The target is a tail assembly chaperone from Rhodococcus, possibly just one domain of it: MSEAPIEIGSRTSGNVKRFGGTTSTKEPYRFVLADSPEFAVHEPDTGTMLELQSDKTTLRQGLRLLLLDQYDAAEPYIEALPWDEFIEWQRDLFEYFGLDARRFEERQAVNRFERRRRRR

The starting binder is a 71-residue minibinder: SERLSEEEVRELFRRLRRYDRRIVGGERLSPEEKREMRRIIEALYKSRISYGGSFPEFMDIISAYGRLKAA

Predicted starting complex, target first:
């Protein structure tokens, strides 16, 4: 029955929407921190974005996910940034890739509202 | 650096979100309120970076700072 997987696929393929095949459309985000070498962040894929949204992901882990093998070289420059420079850099990076921190905040507000309503 | 309790962190985030919602709603904050919002952002950043804050918490801090700067 070599057609059993094909038969299953055939029954669902009539209405199956295909996605994928899209490569990143953005050039890497390039930056320098003070007198550092130039670093580059490639557009995060969906898996990276999902990990970045997890409450289990620390800031350091998130930076490793973005910088990959560059993280160890970048770390001392990141750690030397004043707090507001760090925030501006992160904000610029997220805006470059269209990552929506506002949706994140709105979701938290909705969940808080629903908790306060005392379901029933 | 001064360590905030989890309860203190939750309270600062609550106050930060209140300012953020007011700005999103179109309200103009007074100069004193903007300074307080900035102090809250700095305090949360320093606390959460020192004691293992989550990446989503930093995204909230970043978003609020952007609103403050635009306000």
């Amino acid at each position: 029955m070599s057609e059993a997987p094909i038969e299953i696929g055939s029954r669902t393929s009539g209405n199956v929407k295909r996605f994928g095949g899209t490569t990143s459309t953005k050039e890497p985000y390039r930056f320098v921190l003070a007198d550092s070498p130039e670093f580059a962040v490639h557009e995060p894929d969906t898996g990276t974005m999902l990990e970045l949204q997890s409450d289990k992901t620390t800031l350091r882990q998130g930076l490793r996910l973005l910088l990959l093998d560059q993280y160890d070289a970048a770390e001392p420059y990141i750690e030397a940034l004043p707090w507001d420079e760090f925030i501006e850099w992160q904000r610029d990076l997220f805006e470059y890739f269209g990552l929506d921190a506002r949706r994140f905040e709105e979701r938290q507000a909705v969940n808080r509202f629903e908790r306060r309503r005392r379901r029933r | 650096s001064e360590r905030l309790s989890e309860e203190e962190v939750r309270e600062l985030f609550r106050r930060l979100r209140r300012y953020d919602r007011r700005i999103v709603g179109g309200e103009r904050l007074s100069p004193e309120e903007k300074r307080e919002m900035r102090r809250i952002i700095e305090a949360l950043y320093k606390s959460r970076i020192s004691y293992g804050g989550s990446f989503p918490e930093f995204m909230d801090i970043i978003s609020a700072y952007g609103r403050l700067k635009a306000a």

The site is mostly helical. The binder's second helix lies against target Trp83, Phe86 and Leu59, and a short loop leads into a third helix that meets target Leu52, Ile87 and Phe94, with charged residues around the edges. All structures and binding outcomes here are computed predictions, not measurements.

Every mutation is in the binder. Each design is built on and compared with the working design, the best so far, which stays in place unless a replacement is stated.

Problem. How does a design with arginine 38 to lysine and tyrosine 65 to leucine bind compared with the starting binder?

Solution. It is predicted to bind more weakly. In helix 2, Lys38 loses the arginine's contact with target Trp83 and salt bridge to Asp84. In helix 3, Leu65 reaches only target Ile87, where tyrosine also covered Trp83 and Glu88. Either loss could be responsible.

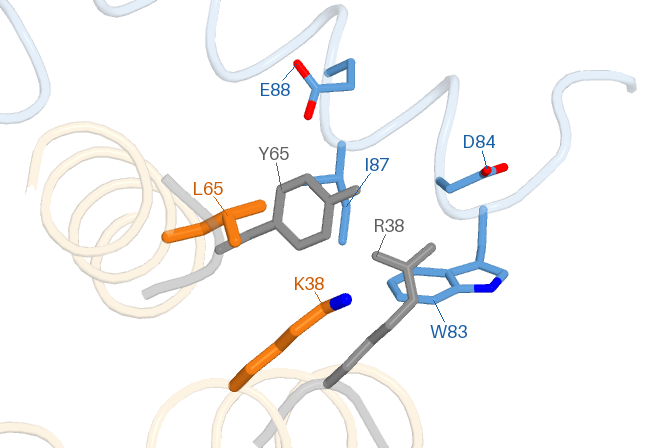
Tyrosine 65 to leucine and arginine 38 to lysine, with old side chains gray, new ones orange, and target Trp83, Asp84, Ile87 and Glu88 blue. In every panel, a dashed line is a polar contact in that particular model; some don't hold up in repeat predictions, and the text doesn't count them.

Problem. Rate proline 56 to tryptophan, phenylalanine 58 to glutamine, isoleucine 62 to leucine and glycine 66 to asparagine, together, as positive, negative or null for affinity.

Solution. Strongly negative, by prediction. The design has no reliable placement on the target. Phe58 lay against target Leu59 and Ile62 against Ile87 and Phe94, so disturbing this nonpolar face of helix 3 is a plausible cause.

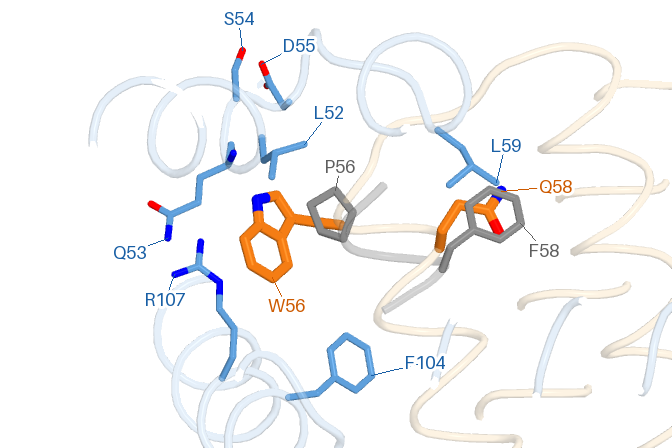
Proline 56 to tryptophan and phenylalanine 58 to glutamine, near target Gln53, Ser54, Asp55 and Leu59.

Problem. What would you expect from isoleucine 49 to tryptophan with aspartate 60 to glutamate?

Solution. Expect stronger binding; this becomes the working design. In helix 2, Ile49 touched only target Leu59, whereas Trp49 also reaches Arg60, Leu63, Ile78, Glu79 and Phe86. Glu60 merely grazes the target, so the large ring filling a mostly nonpolar pocket is the likelier explanation, though it is not tested alone.

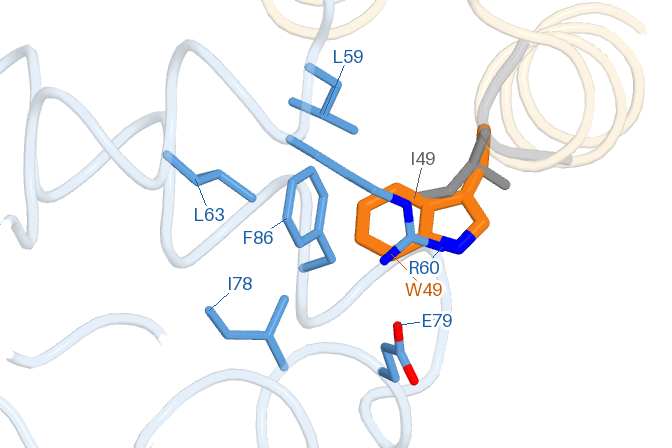
Isoleucine 49 to tryptophan, among target Leu59, Arg60, Leu63, Ile78, Glu79 and Phe86.

Problem. Describe briefly the binding consequence of arginine 48 to tyrosine.

Solution. Predicted improvement, and the mutation is kept. Arg48 had no lasting contact and Tyr48 only brushes target Leu59, so direct contact explains little. The benefit may be indirect: binder Trp49 gains a backbone hydrogen bond with target Arg60, and binder Glu57 a salt bridge to target Arg115.

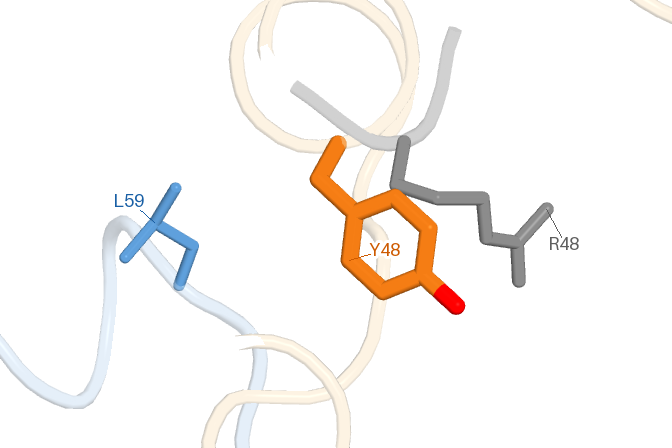
Arginine 48 to tyrosine, beside target Leu59.

Problem. How does a design with glutamate 42 to histidine, glutamate 60 to arginine, isoleucine 62 to glutamate and arginine 67 to histidine compare with the working design?

Solution. It is predicted to bind far more weakly, in a shifted position. Salt bridges from binder Glu60 to target Arg112 and binder Arg67 to target Glu105 disappear. Glu62 pairs with target Arg91 but leaves Ile87, and His42 hydrogen-bonds to target Asp84. The new polar contacts apparently cannot repay the losses.

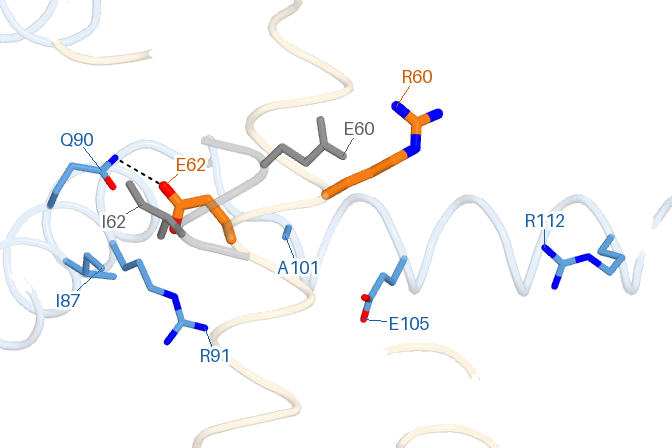
Isoleucine 62 to glutamate and glutamate 60 to arginine, near target Ile87, Arg91, Glu105 and Arg112.

Problem. Rate tryptophan 49 to isoleucine with methionine 59 to lysine for affinity.

Solution. The prediction is strongly negative, with no dependable docking. Isoleucine probably underfills the pocket at target Leu63 and Ile78, while lysine brings a charge where Met59 lay against target Phe94 and Phe104. Both could contribute.

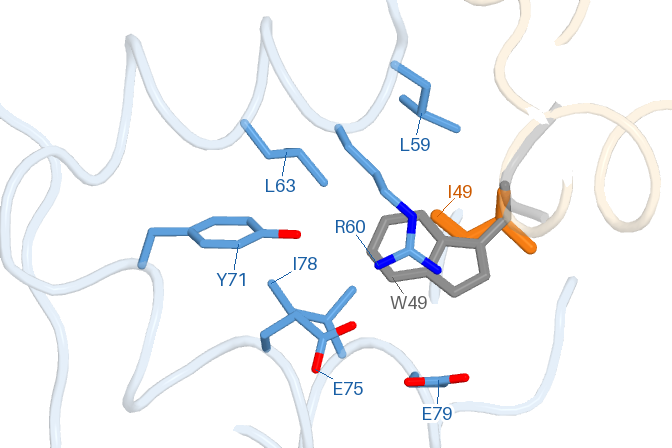
Tryptophan 49 to isoleucine, overlaid on the earlier pose, with target Leu59, Leu63 and Ile78.

Problem. What would you expect from arginine 38 to lysine with arginine 67 to threonine?

Solution. Expect weaker binding. Lys38 still rests on target Trp83, but the short, neutral Thr67 loses the salt bridge to target Glu105. That is the visible loss, although lysine may also suit the tryptophan ring less well than arginine's flat tip.

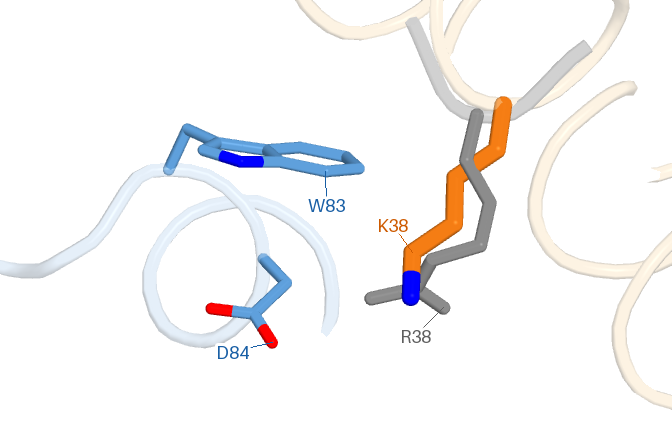
Arginine 38 to lysine, beside target Trp83 and Asp84.

Problem. Sum up the binding consequence of tyrosine 45 to phenylalanine with phenylalanine 55 to tyrosine.

Solution. A steep predicted decline, which the contacts do not readily explain. Phe45 still meets target Trp83 and Phe86. Tyr55 keeps its neighbours, including target Leu52, Leu59 and Phe94, and adds a hydrogen bond to Gln90. Burying a hydroxyl in that nonpolar pocket may be costly, but the mutations are not separated.

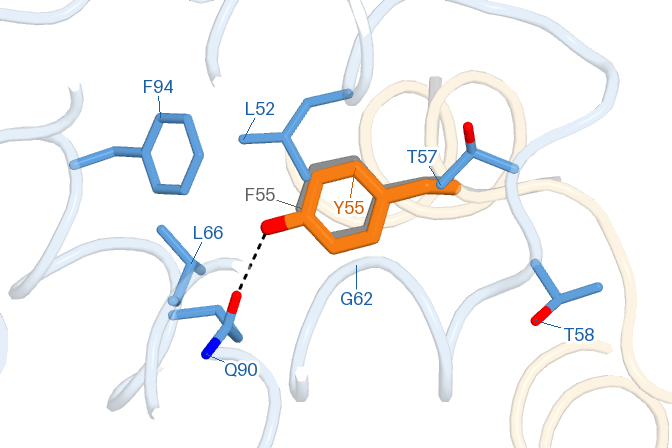
Phenylalanine 55 to tyrosine, among target Leu52, Gly62, Leu66, Gln90 and Phe94.

Problem. How does the design with tyrosine 65 to lysine bind compared with the working design?

Solution. Far more weakly in the prediction, which finds no convincing complex. This mutation stands alone, so position 65 clearly matters. Tyrosine spanned target Trp83, Ile87 and Glu88; a flexible, charged chain presumably cannot replace that broad surface, even with acidic residues nearby.

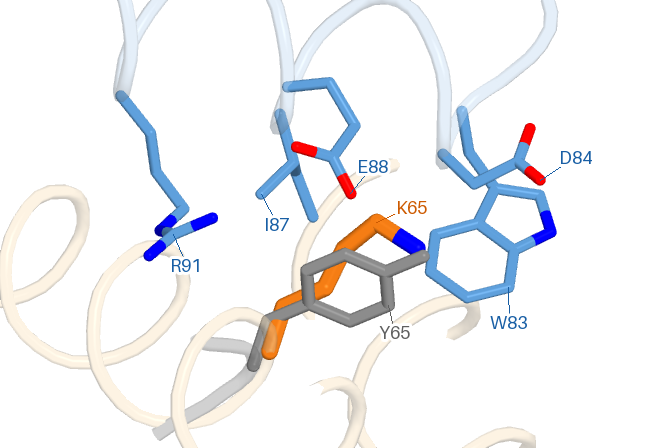
Tyrosine 65 to lysine, overlaid on the earlier pose, with target Trp83, Asp84, Ile87 and Glu88.

Problem. Rate the combination of arginine 17 to glutamine, methionine 59 to isoleucine, glutamate 60 to lysine and tyrosine 65 to isoleucine.

Solution. Strongly negative for predicted affinity. Gln17 removes a like-charge encounter with target Arg112, and Ile59 retains target Phe94 and Phe104. However, Lys60 forfeits the salt bridge to target Arg112, and Ile65 touches only target Ile87. As with leucine, being nonpolar seems insufficient at 65.

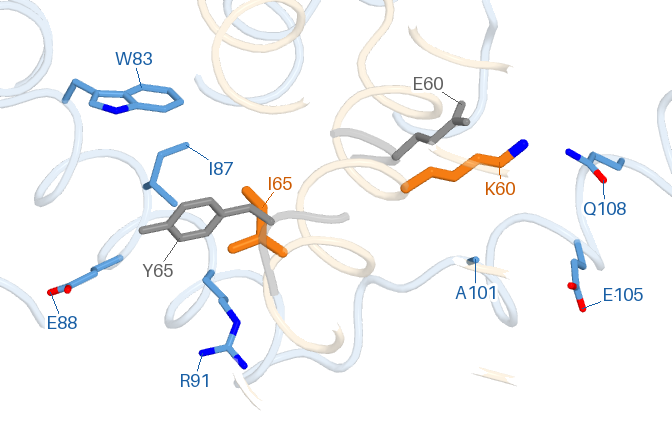
Tyrosine 65 to isoleucine and glutamate 60 to lysine, near target Trp83, Ile87, Glu88 and Glu105.

Problem. What would you expect from glutamate 57 to aspartate with glycine 66 to valine?

Solution. Expect weaker binding. Asp57 keeps the charge but is shorter, losing the hydrogen bond to target Gln108 and the salt bridge to Arg115. Val66 gains contact with target Arg91, apparently without compensating.

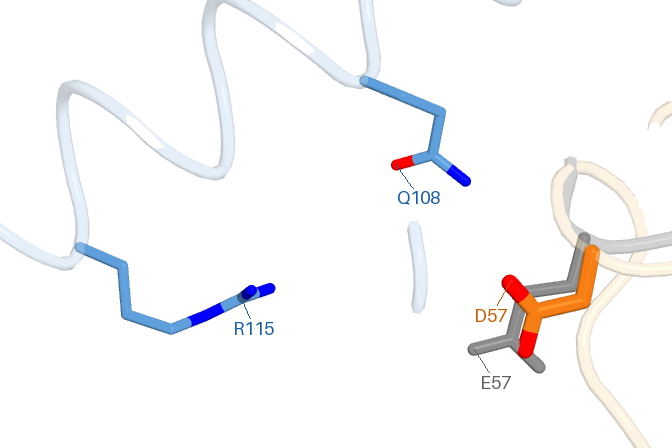
Glutamate 57 to aspartate, beside target Gln108 and Arg115.

Problem. Describe briefly the consequence of tyrosine 45 to methionine, glycine 53 to histidine, phenylalanine 55 to glutamate and tyrosine 65 to isoleucine.

Solution. A large predicted decline, with no trustworthy binding position. A charge replaces the ring between target Leu52, Leu59 and Phe94. Loop residue Gly53, whose backbone bonded to target Leu59, gains bulk, and both rings on target Trp83 go. Blame cannot be apportioned.

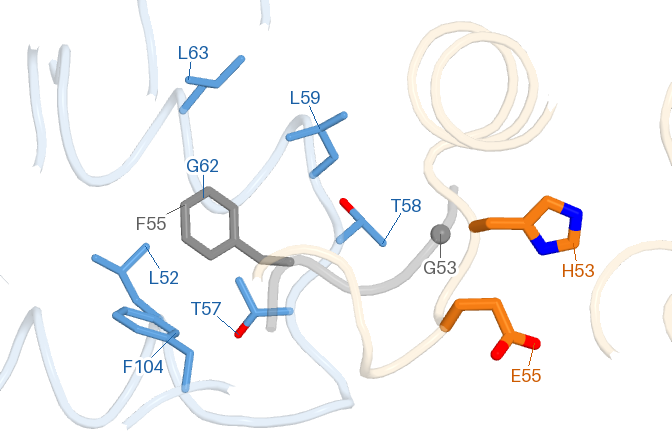
Phenylalanine 55 to glutamate and glycine 53 to histidine, overlaid on the earlier pose, with target Leu52, Thr57 and Leu59.

Problem. How does a design with phenylalanine 55 to aspartate and isoleucine 62 to glycine compare with the working design?

Solution. It is predicted to bind much more weakly and cannot be placed with confidence. Aspartate is ill suited to the pocket at target Leu52 and Phe94. Glycine removes the side chain lying on target Ile87, Gln90 and Arg91, and may loosen helix 3.

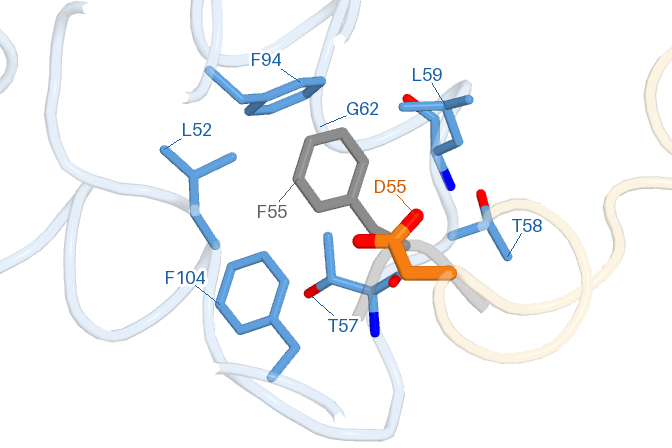
Phenylalanine 55 to aspartate, among target Leu52, Leu59, Phe94 and Phe104.

Problem. Rate arginine 38 to glutamine, glutamate 42 to leucine, tyrosine 45 to tryptophan and glycine 53 to tryptophan, taken together.

Solution. Strongly negative, as modelled, and the binding position is uncertain. The first three alter residues resting on target Trp83, and leucine cannot make Glu42's hydrogen bond to it. Tryptophan at 53 may also distort the loop beside target Leu59.

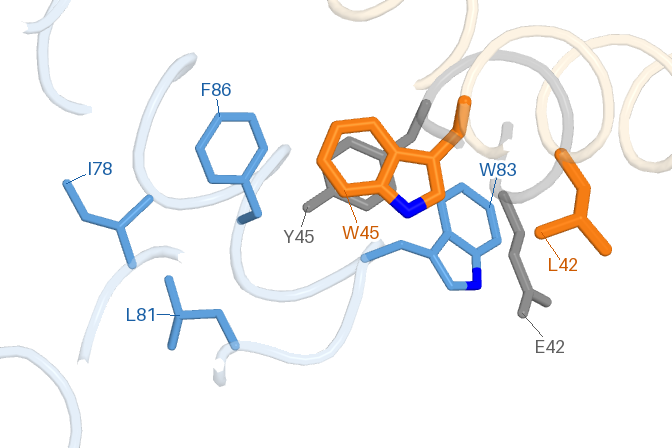
Tyrosine 45 to tryptophan and glutamate 42 to leucine, near target Ile78, Leu81, Trp83 and Phe86.

Problem. What would you expect from arginine 38 to asparagine with tryptophan 49 to tyrosine?

Solution. Expect much weaker binding. Asn38 still touches target Trp83, though binder Glu42 loses its hydrogen bond there. Tyr49 keeps target Leu59, Arg60 and Glu79 but misses Leu63, Ile78 and the backbone bond to Arg60. This suggests the pocket needs tryptophan's size as well as its aromatic character.

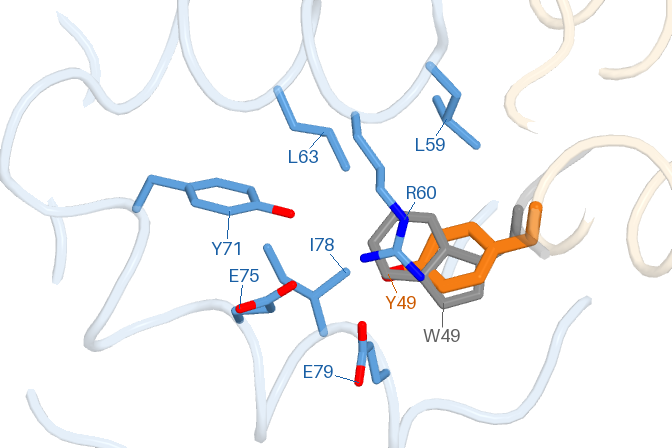
Tryptophan 49 to tyrosine, among target Leu59, Arg60, Leu63, Ile78 and Glu79.

Problem. Sum up the binding consequence of serine 54 to lysine with proline 56 to valine.

Solution. Predicted improvement, and both mutations join the working design. Loop residue Ser54 only skimmed the target, whereas Lys54 forms a salt bridge with target Asp55. Val56 keeps only target Gln53, and binder Glu57 loses its bridge to target Arg115. The new charge pair is a plausible, though unisolated, source of the gain.

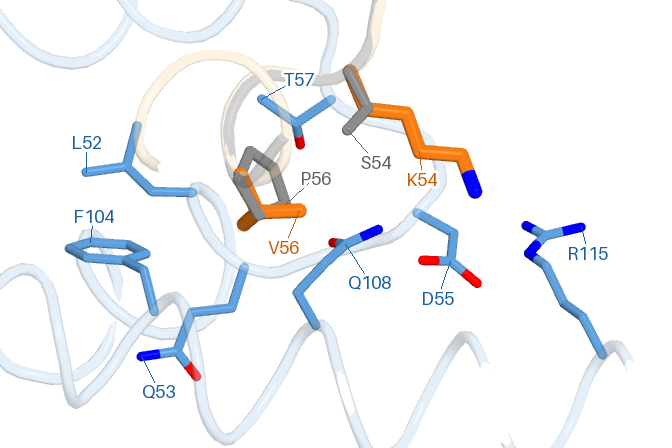
Proline 56 to valine and serine 54 to lysine, near target Gln53, Asp55 and Gln108.

Problem. How does a design with glutamate 42 to arginine, tyrosine 45 to phenylalanine, tryptophan 49 to isoleucine and glycine 66 to alanine compare with the working design?

Solution. It is predicted to bind far more weakly. Arg42 stays on target Trp83 without the hydrogen bond, Phe45 preserves its contacts, and Ala66 meets target Arg91. Ile49 retreats to target Leu59 alone, making the emptied pocket the leading suspect.

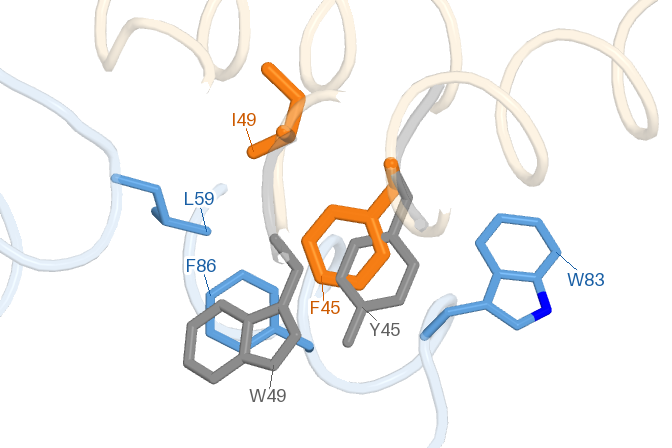
Tryptophan 49 to isoleucine and tyrosine 45 to phenylalanine, with the old binder overlaid on the new pose, near target Leu59, Trp83 and Phe86.

Problem. Rate glutamate 42 to arginine, tyrosine 45 to threonine, lysine 46 to isoleucine and isoleucine 62 to valine as a set.

Solution. Positive, by prediction, and all are kept. Thr45 holds target Phe86 but releases Trp83, which Ile46 now contacts alongside Arg42. Val62 keeps its neighbours and adds target Phe94. Binder Trp49 and Tyr65 gain hydrogen bonds to target Glu79 and Glu88 respectively. Smaller side chains may let the helices settle better, but no single mutation can take the credit.

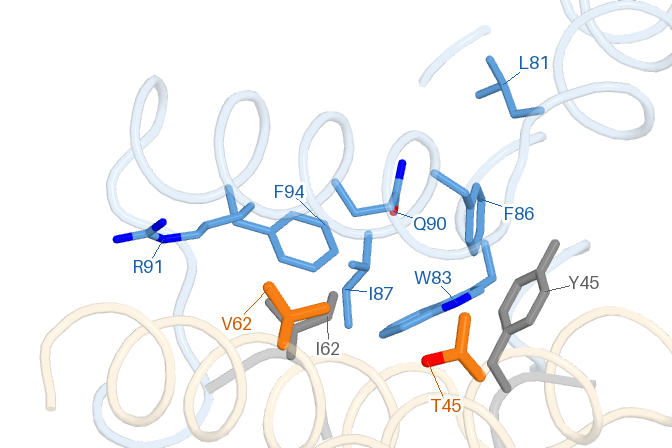
Isoleucine 62 to valine and tyrosine 45 to threonine, near target Trp83, Phe86, Ile87 and Phe94.

Problem. What would you expect from valine 62 to aspartate with tyrosine 65 to lysine?

Solution. Expect much weaker binding, with the binder displaced. Asp62 pairs with target Arg91 and Lys65 with target Asp84, but both abandon target Ile87, and their contacts with Phe94 and Trp83 go too. Salt bridges seem a poor exchange for this nonpolar packing.

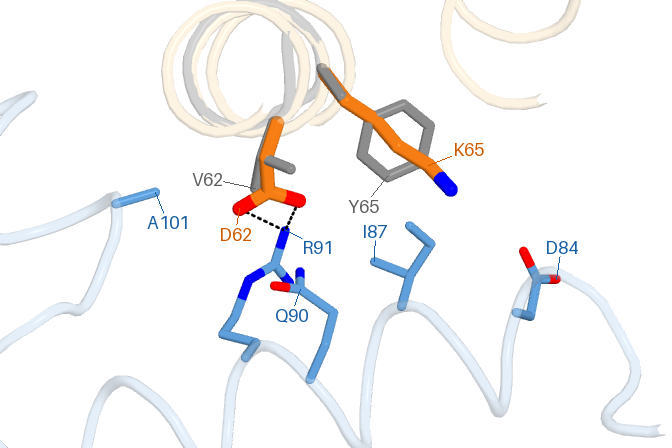
Valine 62 to aspartate and tyrosine 65 to lysine, with the old binder overlaid on the new pose, near target Asp84, Ile87 and Arg91.

The best design overall carries Arg42, Thr45, Ile46, Tyr48, Trp49, Lys54, Val56, Glu60 and Val62. It has a confidently modelled interface and is predicted to bind far better than the starting binder: SERLSEEEVRELFRRLRRYDRRIVGGERLSPEEKREMRRIIRALTISYWSYGGKFVEFMEIVSAYGRLKAA

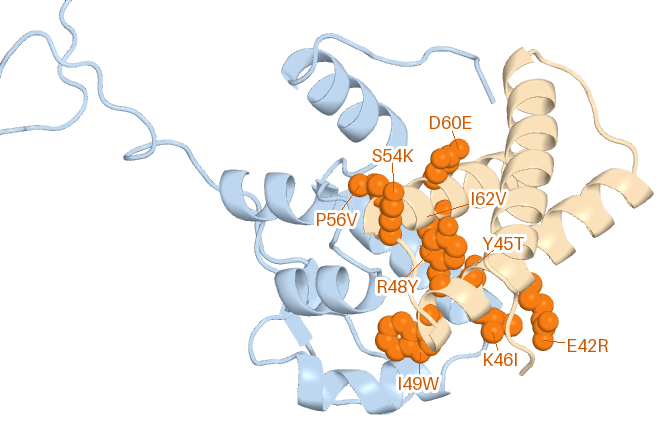
The final complex, with the target pale blue, the binder pale orange and side chains that differ from the start as orange spheres.

The predictions favor a binder anchored by three aromatic residues: Trp49 in the pocket of target Leu59, Leu63 and Ile78; Phe55 between target Leu52, Leu59 and Phe94; and Tyr65 across target Trp83, Ile87 and Glu88. Binder Phe58, Met59 and a small nonpolar residue at 62 cover target Phe94, while Arg38, Arg42 and Ile46 surround target Trp83. They also favor tyrosine at 48, glycine at 53, where the loop backbone bonds to the target, and complementary charge at the rim, such as binder Lys54 beside target Asp55.

They disfavor designs that shrink residue 49, add polarity at 55, replace the ring at 65 or put charge at 59 or 62, even when a new salt bridge forms. Most of these preferences are inferred from combined mutations; only those for tyrosine at 48 and 65 rest on single ones.